# Notebook: Minibinder Mutations Against RimM

Target: ribosome maturation factor RimM, from Chloroflexota.

Target sequence: MSHGADEKHQANPKVLVGIILGTKGVYGELKIQPHTDNLDRFLPGSKLLLLDELVEIEHSRFERGNYIVKINNIDTLEQARDLQGDILEIHSEYLSSTSTDVYYYYHILDMDVWTRDGEYLGKISEIISTGSNDVYVVSGEGRDILIPALSEVVLDVDVDVRKMVVNLQEFL

Starting binder: SEIREALRELLEELKKEFEEIIEKYPPEEASDLIIFGYIFMMGILEEEGEIELIRELDRIAVKLLRKLAEKRNQ

A model of the two together, with the target as the first chain:
Amino acid sequence: MSHGADEKHQANPKVLVGIILGTKGVYGELKIQPHTDNLDRFLPGSKLLLLDELVEIEHSRFERGNYIVKINNIDTLEQARDLQGDILEIHSEYLSSTSTDVYYYYHILDMDVWTRDGEYLGKISEIISTGSNDVYVVSGEGRDILIPALSEVVLDVDVDVRKMVVNLQEFL
Amino acid sequence: SEIREALRELLEELKKEFEEIIEKYPPEEASDLIIFGYIFMMGILEEEGEIELIRELDRIAVKLLRKLAEKRNQ
């Protein structure tokens, strides 16, 4: 009760994509029963939720009504066996998205934003898509800052350290 | 100060211009024009250290861009 009102971010319901039926082979492949009409969800490069963590499909094949899938960092029979019965999901807001769109939203949201001069501006809390380019809402101490996703403004994006470098003054 | 009062008047004129842009242009073009105006005014306000006017500008721009996003989805 005490945390709900202050932590009321927009809910992002999860939708079932598949169920892990078991393992295949000894190198970490999983047998997946699909529960989606969009079979692109199992293509290599696709990102899905497993145990609330984002995972990426390395390769897949269709076999007797199921997908045999290799997921990043699941490399052994023991790891794969521990996942039997778990589910693969996607956030409902990405149901119509491609795997590239899922990558974009998951890696851009909550990214730390800095100026070229080393000033910290905040974290990306929202992406507004209405004009020729997306606009990132960067939420910092007591204010929101708008960063248009223009090549003149967004100078660098490092997805591994989750850092964006901007130069808002370039237009002035 | 005289500078602060001039900047407040400029912000009010920009707000009126933003509202006219939203009614006059399609959402995509209106968004681009509002983003340009926002960046220009932010540069001025930051250089002058006008924290309260910066907060007002941010509030205005976020509100209007969200409104435009809703119209685009119609």

Every structure and every effect described here was computed, the effects from interface scoring; nothing was measured by experiment.

## Asp32Ser with Ile39Glu

Both mutations fell on the binder's helix 2. Asp32 hydrogen-bonded through its side chain to target Ser132, reaching both that residue's backbone and its side chain. Ile39 packed against target Pro148 and Phe171. Ser32 offered a shorter, uncharged side chain, and Glu39 put a negative charge where a greasy one had been.

With both mutations applied, binding was predicted to go down, and the starting design remained the current lead. The model did not place the variant reliably, so its new contacts could not be read. A likely reason is that a charged Glu39 suited the nonpolar Pro148 and Phe171 poorly, though the pair was not separated.

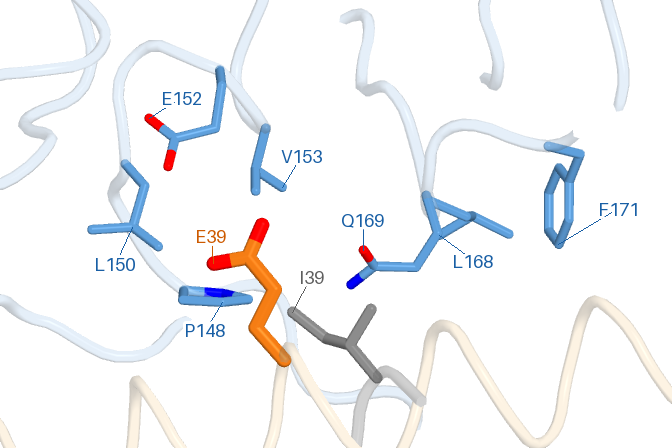
Close-up of Ile39Glu near target residues Pro148, Leu150 and Phe171, with the old side chain in gray, the new one in orange and the target's residues in blue. These views use one predicted model apiece and draw its polar contacts as dashes; some don't hold up in repeat predictions, and the text doesn't count them.

## Phe36Gly

Phe36 sat on helix 2 without any lasting contact with the target. The mutation removed its whole aromatic side chain.

In the Phe36Gly variant, recognition of the target was predicted to be better, and this mutation was carried forward into a new current lead. Gly36 made no target contact either. Around it, Tyr38 gained packing on target Pro148, while Ile39 lost its packing on Phe171 and Glu46 lost a hydrogen bond to Gln169. Those exchanges do not explain the gain; at most, the large Phe36 appears to have been unnecessary for binding.

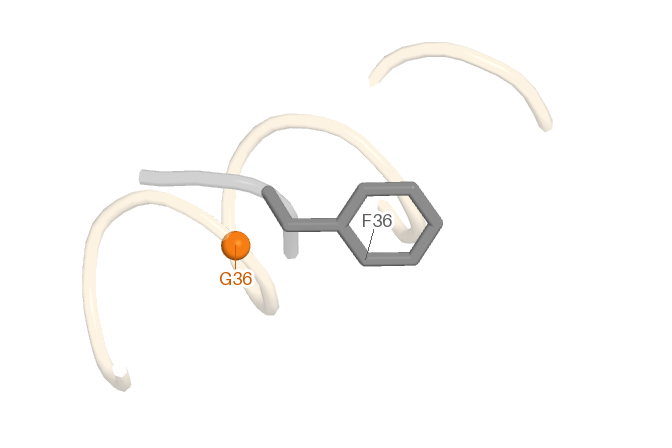
Close-up of Phe36Gly, where no target residue lies close enough to be drawn.

## Asp32Lys with Glu46Lys

In the current lead, Asp32 still hydrogen-bonded to the backbone and side chain of target Ser132, and also packed on it. Glu46, further along helix 2, made only slight contact with target Leu168 and Gln169. Both acidic residues became basic.

Predicted affinity after the two mutations stood about level with that of the current lead, which was kept. Lys32 still packed on Ser132 but lost the hydrogen bonds, and Lys46 held no lasting contact. Elsewhere, Ser31 gained a hydrogen bond to Ser132, Val62 packed on Val137 and Arg66 on Ile128, while Arg72 lost its hydrogen bond to the backbone of Ser129. These gains may have offset the losses.

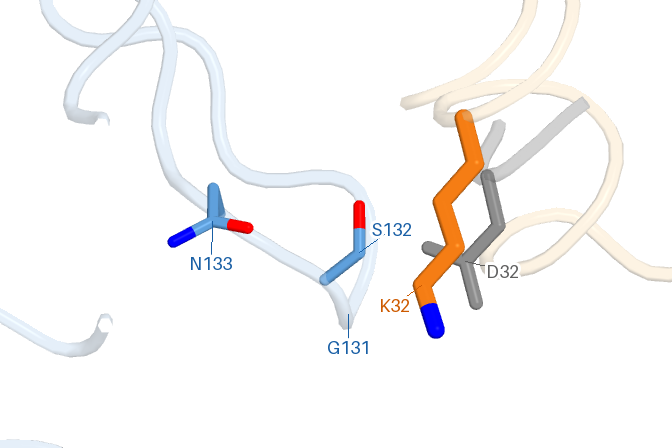
Close-up of Asp32Lys near target residues Gly131, Ser132 and Asn133.

## Asp32Leu with Tyr38Ile

Asp32 again supplied the hydrogen bonds to target Ser132. Tyr38, also on helix 2, hydrogen-bonded through its side chain to the backbone of Leu146 and packed on Leu146 and Pro148. Leu and Ile are both purely nonpolar.

With these mutations applied, binding was predicted to go down sharply, and the current lead stayed in place. No trustworthy arrangement of the variant emerged, so replacement contacts are unknown. The likely cost was polar: neither new side chain can form a hydrogen bond. How much each mutation contributed cannot be told.

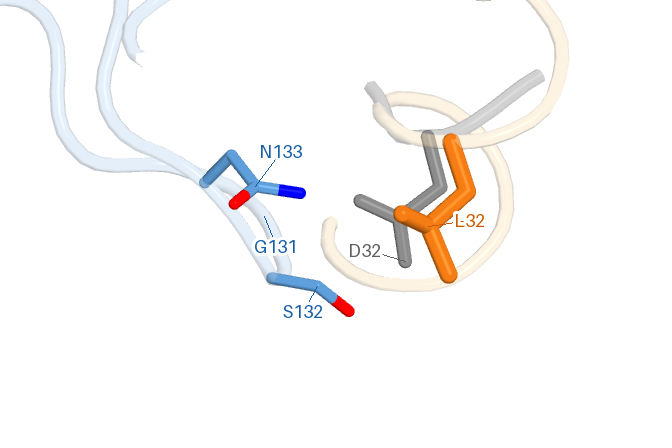
Close-up of Asp32Leu near target residues Gly131, Ser132 and Asn133, with the variant laid onto the earlier design's pose.

## Arg55Leu with Arg66Phe

Both arginines sat on helix 3. Arg55 packed on target Arg143 despite their like charges, while Arg66 formed salt bridges with target Glu126 and Asp144. The mutations replaced both positive side chains with nonpolar ones.

In the Arg55Leu and Arg66Phe variant, recognition of the target was predicted to be far poorer. The current lead was unchanged. The predicted complex was too uncertain to show what Leu55 and Phe66 touched. Phe66 could not have paired with the two acidic target residues, which probably mattered, but the effect of Leu55 was not isolated.

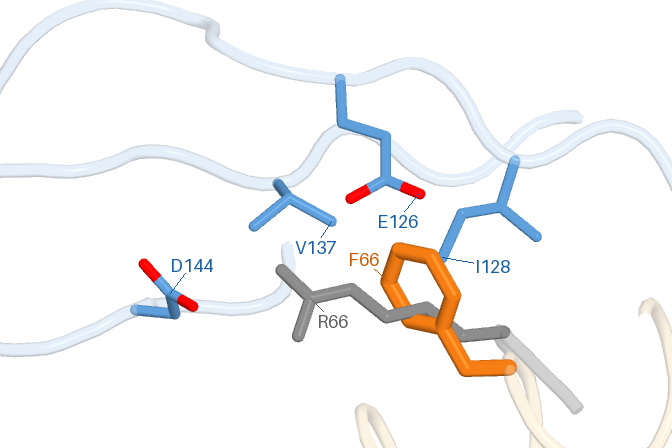
Close-up of Arg66Phe near target residues Glu126, Ile128, Val137 and Asp144, with the variant laid onto the earlier design's pose.

## Pro27His with Asp58Lys

Pro27, on helix 2, only grazed target Thr130. Asp58, on helix 3, lay lightly against target Asp144, Ile145 and Leu146; in the starting design it had also formed a salt bridge with Arg143. Here its charge was reversed.

Predicted affinity after the two mutations stood far below that of the current lead, which was retained. The variant's pose was unreliable, leaving its contacts unreadable. A positive Lys58 near the positive Arg143 is a plausible source of trouble, though Pro27His may have contributed.

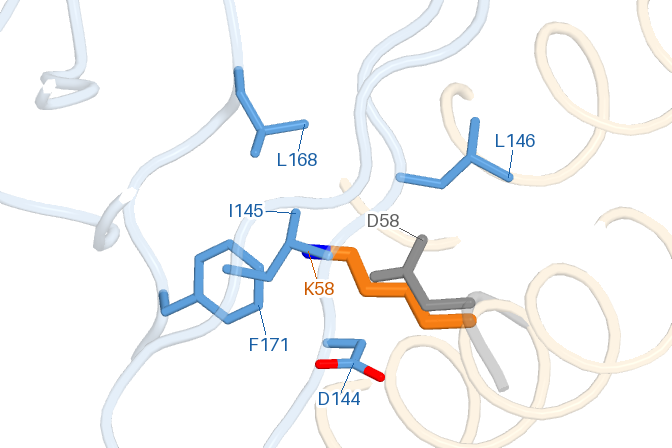
Close-up of Asp58Lys near target residues Asp144, Ile145 and Leu146, with the variant laid onto the earlier design's pose.

## Ser31Ile with Asp32Arg

These neighbors on helix 2 faced the target's loop. Ser31 hydrogen-bonded to Thr130 and packed on it, and Asp32 bonded to the backbone and side chain of Ser132. Ile31 was bulkier and nonpolar; Arg32 was longer and positively charged.

With both mutations applied, binding was predicted to go down by a large margin, so neither was carried forward. The model gave no dependable position for either new side chain. Ile31 cannot replace the hydrogen bond from Ser31, a likely part of the loss, but the two effects remain entangled.

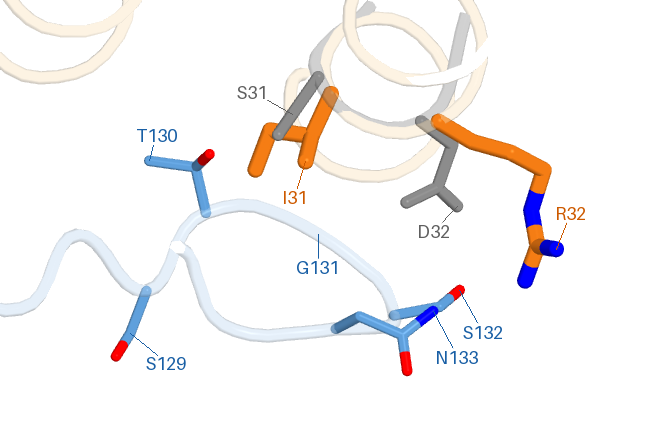
Close-up of Ser31Ile and Asp32Arg near target residues Thr130, Gly131 and Ser132, with the variant laid onto the earlier design's pose.

## Ile54Ala

Ile54 was on helix 3 and had no persistent contact with the target. Alanine kept the position nonpolar but much smaller.

In the Ile54Ala variant, recognition of the target was predicted to be intact, about equal to that of the current lead, which stayed as it was. Ala54 was likewise out of contact, and Glu46 regained a hydrogen bond to target Gln169. The near-neutral result fits a side chain that does not take part directly in the interface.

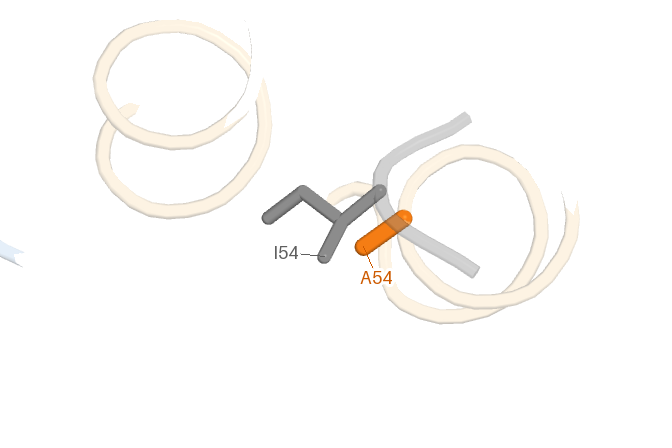
Close-up of Ile54Ala, where no target residue lies close enough to be drawn.

## Ser31Glu with Arg66Lys

Ser31 hydrogen-bonded to and packed on target Thr130. Arg66, across on helix 3, formed salt bridges with target Glu126 and Asp144. Glu31 introduced a larger, negatively charged side chain, while Lys66 preserved the positive charge in a different shape.

Predicted affinity after these mutations stood far below that of the current lead, which was kept. Neither residue could be placed with confidence in the variant. The larger, charged Glu31 may have fitted poorly beside Thr130, but this pair alone cannot apportion the loss.

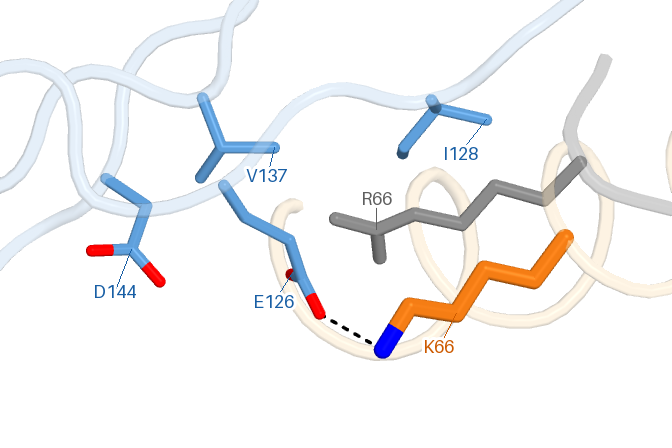
Close-up of Arg66Lys, from the variant that also carried Ser31Glu, near target residues Glu126, Ile128, Val137 and Asp144.

## Arg66Lys

This variant tested the helix 3 mutation by itself. Arg66 still paired with both Glu126 and Asp144 in the current lead.

With Arg66Lys applied alone, binding was predicted to go down, and arginine was retained. Lys66 kept the salt bridge with Glu126 but not the one with Asp144. Ile39 gained packing on Phe171, whereas Tyr38 lost Pro148, Leu65 lost Leu146 and Arg72 lost its packing on Thr130. Positive charge alone was apparently not enough here. The larger drop in the preceding pair suggests that Ser31Glu added harm.

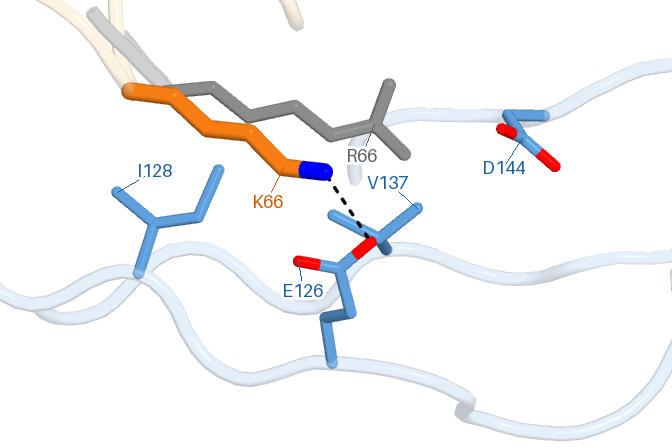
Close-up of Arg66Lys as a single mutation near target residues Glu126, Ile128, Val137 and Asp144.

## Ala61Pro with Val62Ser

Ala61 brushed target Leu146 from helix 3, and the adjacent Val62 packed on the same residue. Pro61 brought a rigid backbone into the helix, and Ser62 replaced a nonpolar side chain with a small polar one.

In the Ala61Pro and Val62Ser variant, recognition of the target was predicted to be far poorer, leaving the current lead unchanged. Its binding arrangement was not resolved convincingly. Proline commonly disrupts the interior of a helix, a likely cause of damage, while Ser62 may also have weakened the nonpolar contact.

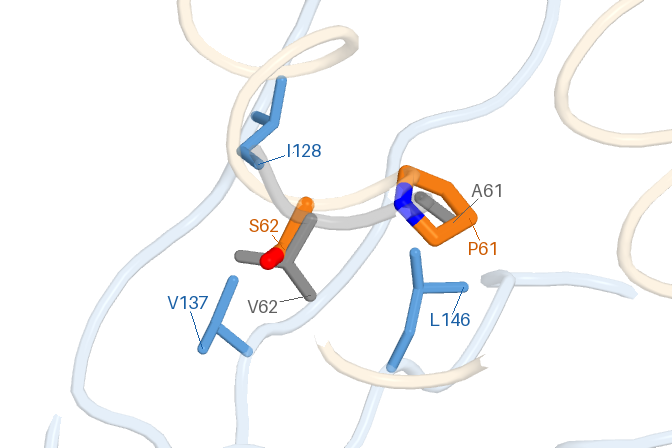
Close-up of Ala61Pro and Val62Ser near target residues Ile128, Val137 and Leu146, with the variant laid onto the earlier design's pose.

## Asp32Gln with Leu68Arg

Asp32 held target Ser132 through hydrogen bonds and packing. Leu68, on helix 3, touched Thr130 only lightly. Gln32 removed the negative charge but remained polar, while Arg68 replaced a nonpolar side chain with a long, positive one.

Predicted affinity after the two mutations stood far below that of the current lead, which remained in use. The model left the new contacts unsettled. Charge at the formerly nonpolar position 68 may have been costly, but the loss of Asp32 is confounded with it.

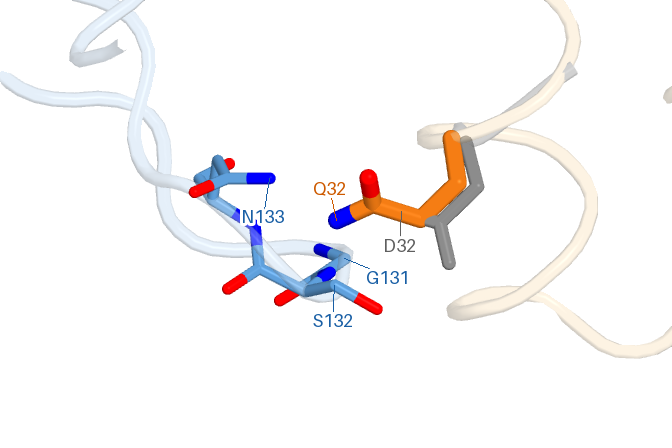
Close-up of Asp32Gln near target residues Gly131, Ser132 and Asn133, with the variant laid onto the earlier design's pose.

## Ile51Phe with Leu68Ile

Ile51, on helix 3, had no stable target contact, and Leu68 lightly touched Thr130. Phe51 added aromatic bulk; Ile68 changed the shape of the side chain while keeping it nonpolar.

With both mutations applied, binding was predicted to go down, and neither was adopted. Phe51 remained out of contact, yet Ile68 packed more firmly on Thr130 and Val62 gained packing on Val137. The visible contacts therefore do not account for the loss.

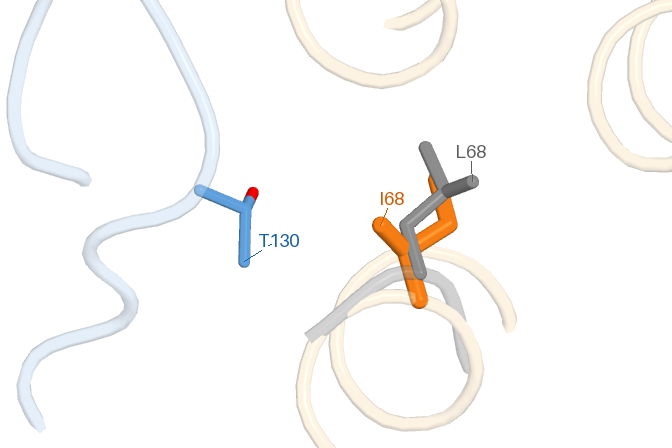
Close-up of Leu68Ile near target residue Thr130.

## Ala69Gly

Ala69 lay on helix 3, where it made slight contact with target Ile128 and Thr130. The mutation removed its methyl group.

In the Ala69Gly variant, recognition of the target was predicted to be poorer, and alanine stayed in the current lead. Gly69 still grazed Thr130 but no longer reached Ile128. The lost nonpolar touch was small; glycine's greater backbone flexibility may also have loosened the helix.

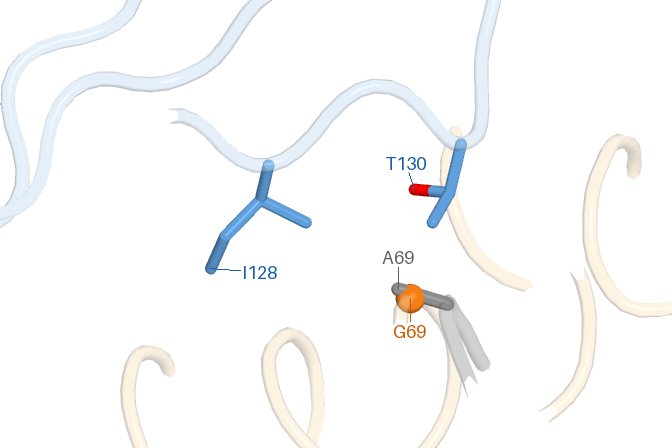
Close-up of Ala69Gly near target residues Ile128 and Thr130.

## Val62Ile with Arg72Tyr

On helix 3, Val62 packed on target Leu146. Arg72 hydrogen-bonded through its side chain to the backbones of Ser129 and Thr130 and packed on Thr130. Ile62 was slightly larger than valine, while Tyr72 exchanged a positive charge for an aromatic ring.

Predicted affinity after the two mutations stood above that of the current lead, and both were carried forward. Ile62 packed on Val137, Asp144 and Leu146; Tyr72 packed on Thr130 and Gly131, and Leu68 gained packing on Thr130. Against this, Asp32 lost its packing and backbone-directed bond at Ser132, and Arg66 lost its salt bridge with Asp144. Broader packing probably outweighed those losses, with credit shared between the mutations.

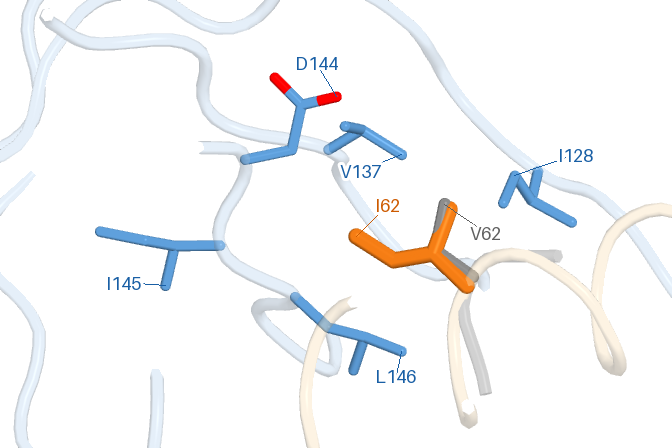
Close-up of Val62Ile near target residues Ile128, Val137, Asp144 and Leu146.

## Glu28Gln with Ile62Met

Glu28, on helix 2, packed on target Gly131. The newly adopted Ile62 packed on Val137, Asp144 and Leu146. Gln28 removed a charge, and Met62 offered a more flexible nonpolar side chain.

With these mutations applied, binding was predicted to go down, so Glu28 and Ile62 stayed. Gln28 and Met62 kept the contacts of the residues they replaced, but Leu65 lost its packing on Leu146 and Leu68 its packing on Thr130. The weakened neighboring contacts may explain the result, though not which mutation caused it.

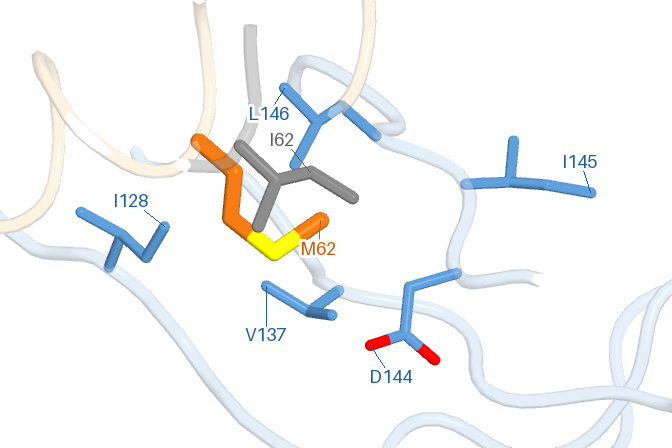
Close-up of Ile62Met near target residues Ile128, Val137, Asp144 and Leu146.

## Glu28Ala with Ile39Met

Glu28 packed on Gly131, while Ile39 only skimmed target Leu150. Both belonged to helix 2. Ala28 was small and uncharged; Met39 was longer and more flexible than isoleucine, but still nonpolar.

In the Glu28Ala and Ile39Met variant, recognition of the target was predicted to be better, and both mutations entered the current lead. Met39 packed on Pro148, Leu150 and Phe171. Ala28 packed on Gly131 and Ser132, and its backbone hydrogen-bonded to the backbone of Thr130. The longer nonpolar Met39 plausibly helped by reaching more of the greasy surface, but the gain belongs to the pair.

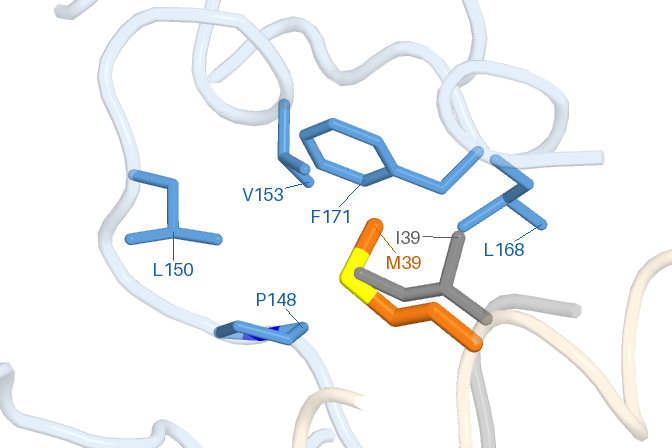
Close-up of Ile39Met near target residues Pro148, Leu150 and Phe171.

## Ser31Gly with Ile35Met

Ser31 still hydrogen-bonded to and packed on Thr130. Ile35, one turn along helix 2, packed on target Val135 and Pro148. Gly31 had no side chain to offer, while Met35 remained nonpolar.

Predicted affinity after the two mutations stood below that of the current lead, which was kept. Gly31 barely met Thr130, although Met35 packed on Val135, Leu146 and Pro148. Asp58 gained a salt bridge with Arg143 but lost its hydrogen bond to the backbone of Leu146, and Arg55 no longer packed on Arg143. Loss of the Ser31 hydrogen bond is a likely contributor, not an isolated cause.

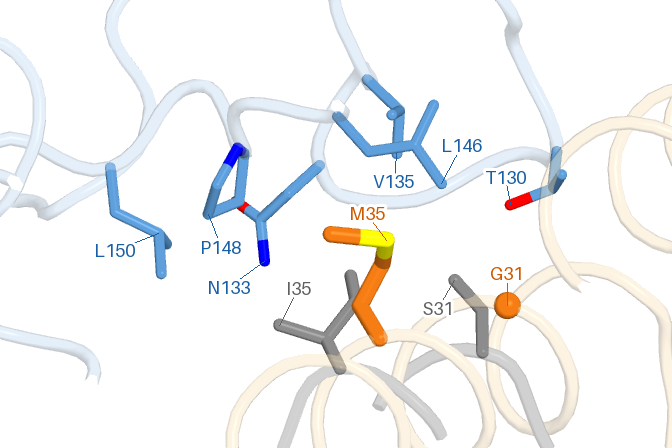
Close-up of Ser31Gly and Ile35Met near target residues Thr130, Val135, Leu146 and Pro148.

## The final design

The last current lead was the best overall, predicted to bind far better than the starting design. It carried Glu28Ala, Phe36Gly, Ile39Met, Val62Ile and Arg72Tyr.

Final binder: SEIREALRELLEELKKEFEEIIEKYPPAEASDLIIGGYMFMMGILEEEGEIELIRELDRIAIKLLRKLAEKYNQ

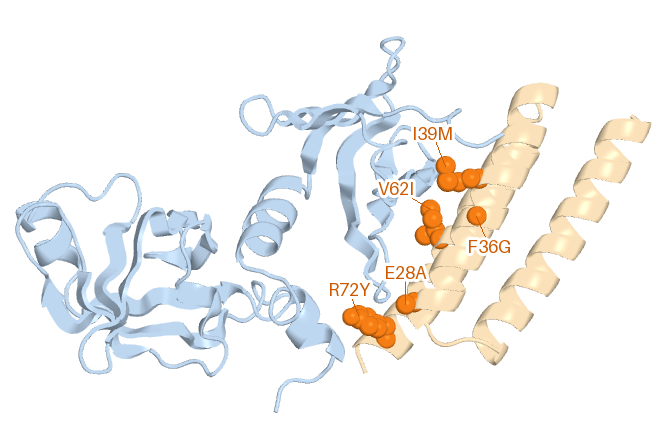
The whole final complex, with the target in pale blue, the binder in pale orange and the side chains that differ from the start shown as orange spheres.

## What this target wants from a binder

The predictions favored a nonpolar center with polar contacts around it. Positions 35, 39, 62 and 65 met the surface formed by target Ile128, Val135, Val137, Leu146, Pro148, Leu150 and Phe171. Ile35 and Leu65 served there, as did Ile62 and Met39, although the last two arrived in pairs. Nonpolar character alone was not sufficient: Met62 kept its contacts in a poorer pair. Charge at position 39 is best avoided, with the caution that Glu39 was tested alongside another mutation.

Near the target's loop, a small hydrogen-bonding Ser31 was favored; its Ile, Glu and Gly replacements all appeared in poorer pairs. Ala28 and Tyr72 suited the neighboring loop surface in improved pairs. Asp32 was useful but not clearly essential, since Lys32 appeared in a pair that held level. Tyr38 combined a hydrogen bond with packing, and its replacement by Ile came within a much poorer pair.

Arg66 has the clearest support: its single change to Lys was predicted to weaken binding, so the target's acidic patch seems to want arginine specifically. Asp58 is a sensible partner for the Leu146 backbone and nearby Arg143, while reversing its charge is a risk. Leu68 favored a nonpolar role, though Ile68 did not help in its pair.

Finally, helix 3 should be protected. Ala69Gly was predicted to be harmful alone, and Ala61Pro belonged to a much poorer pair. Positions away from the target need testing too: Phe36Gly helped without a direct contact, whereas Ile54Ala changed little.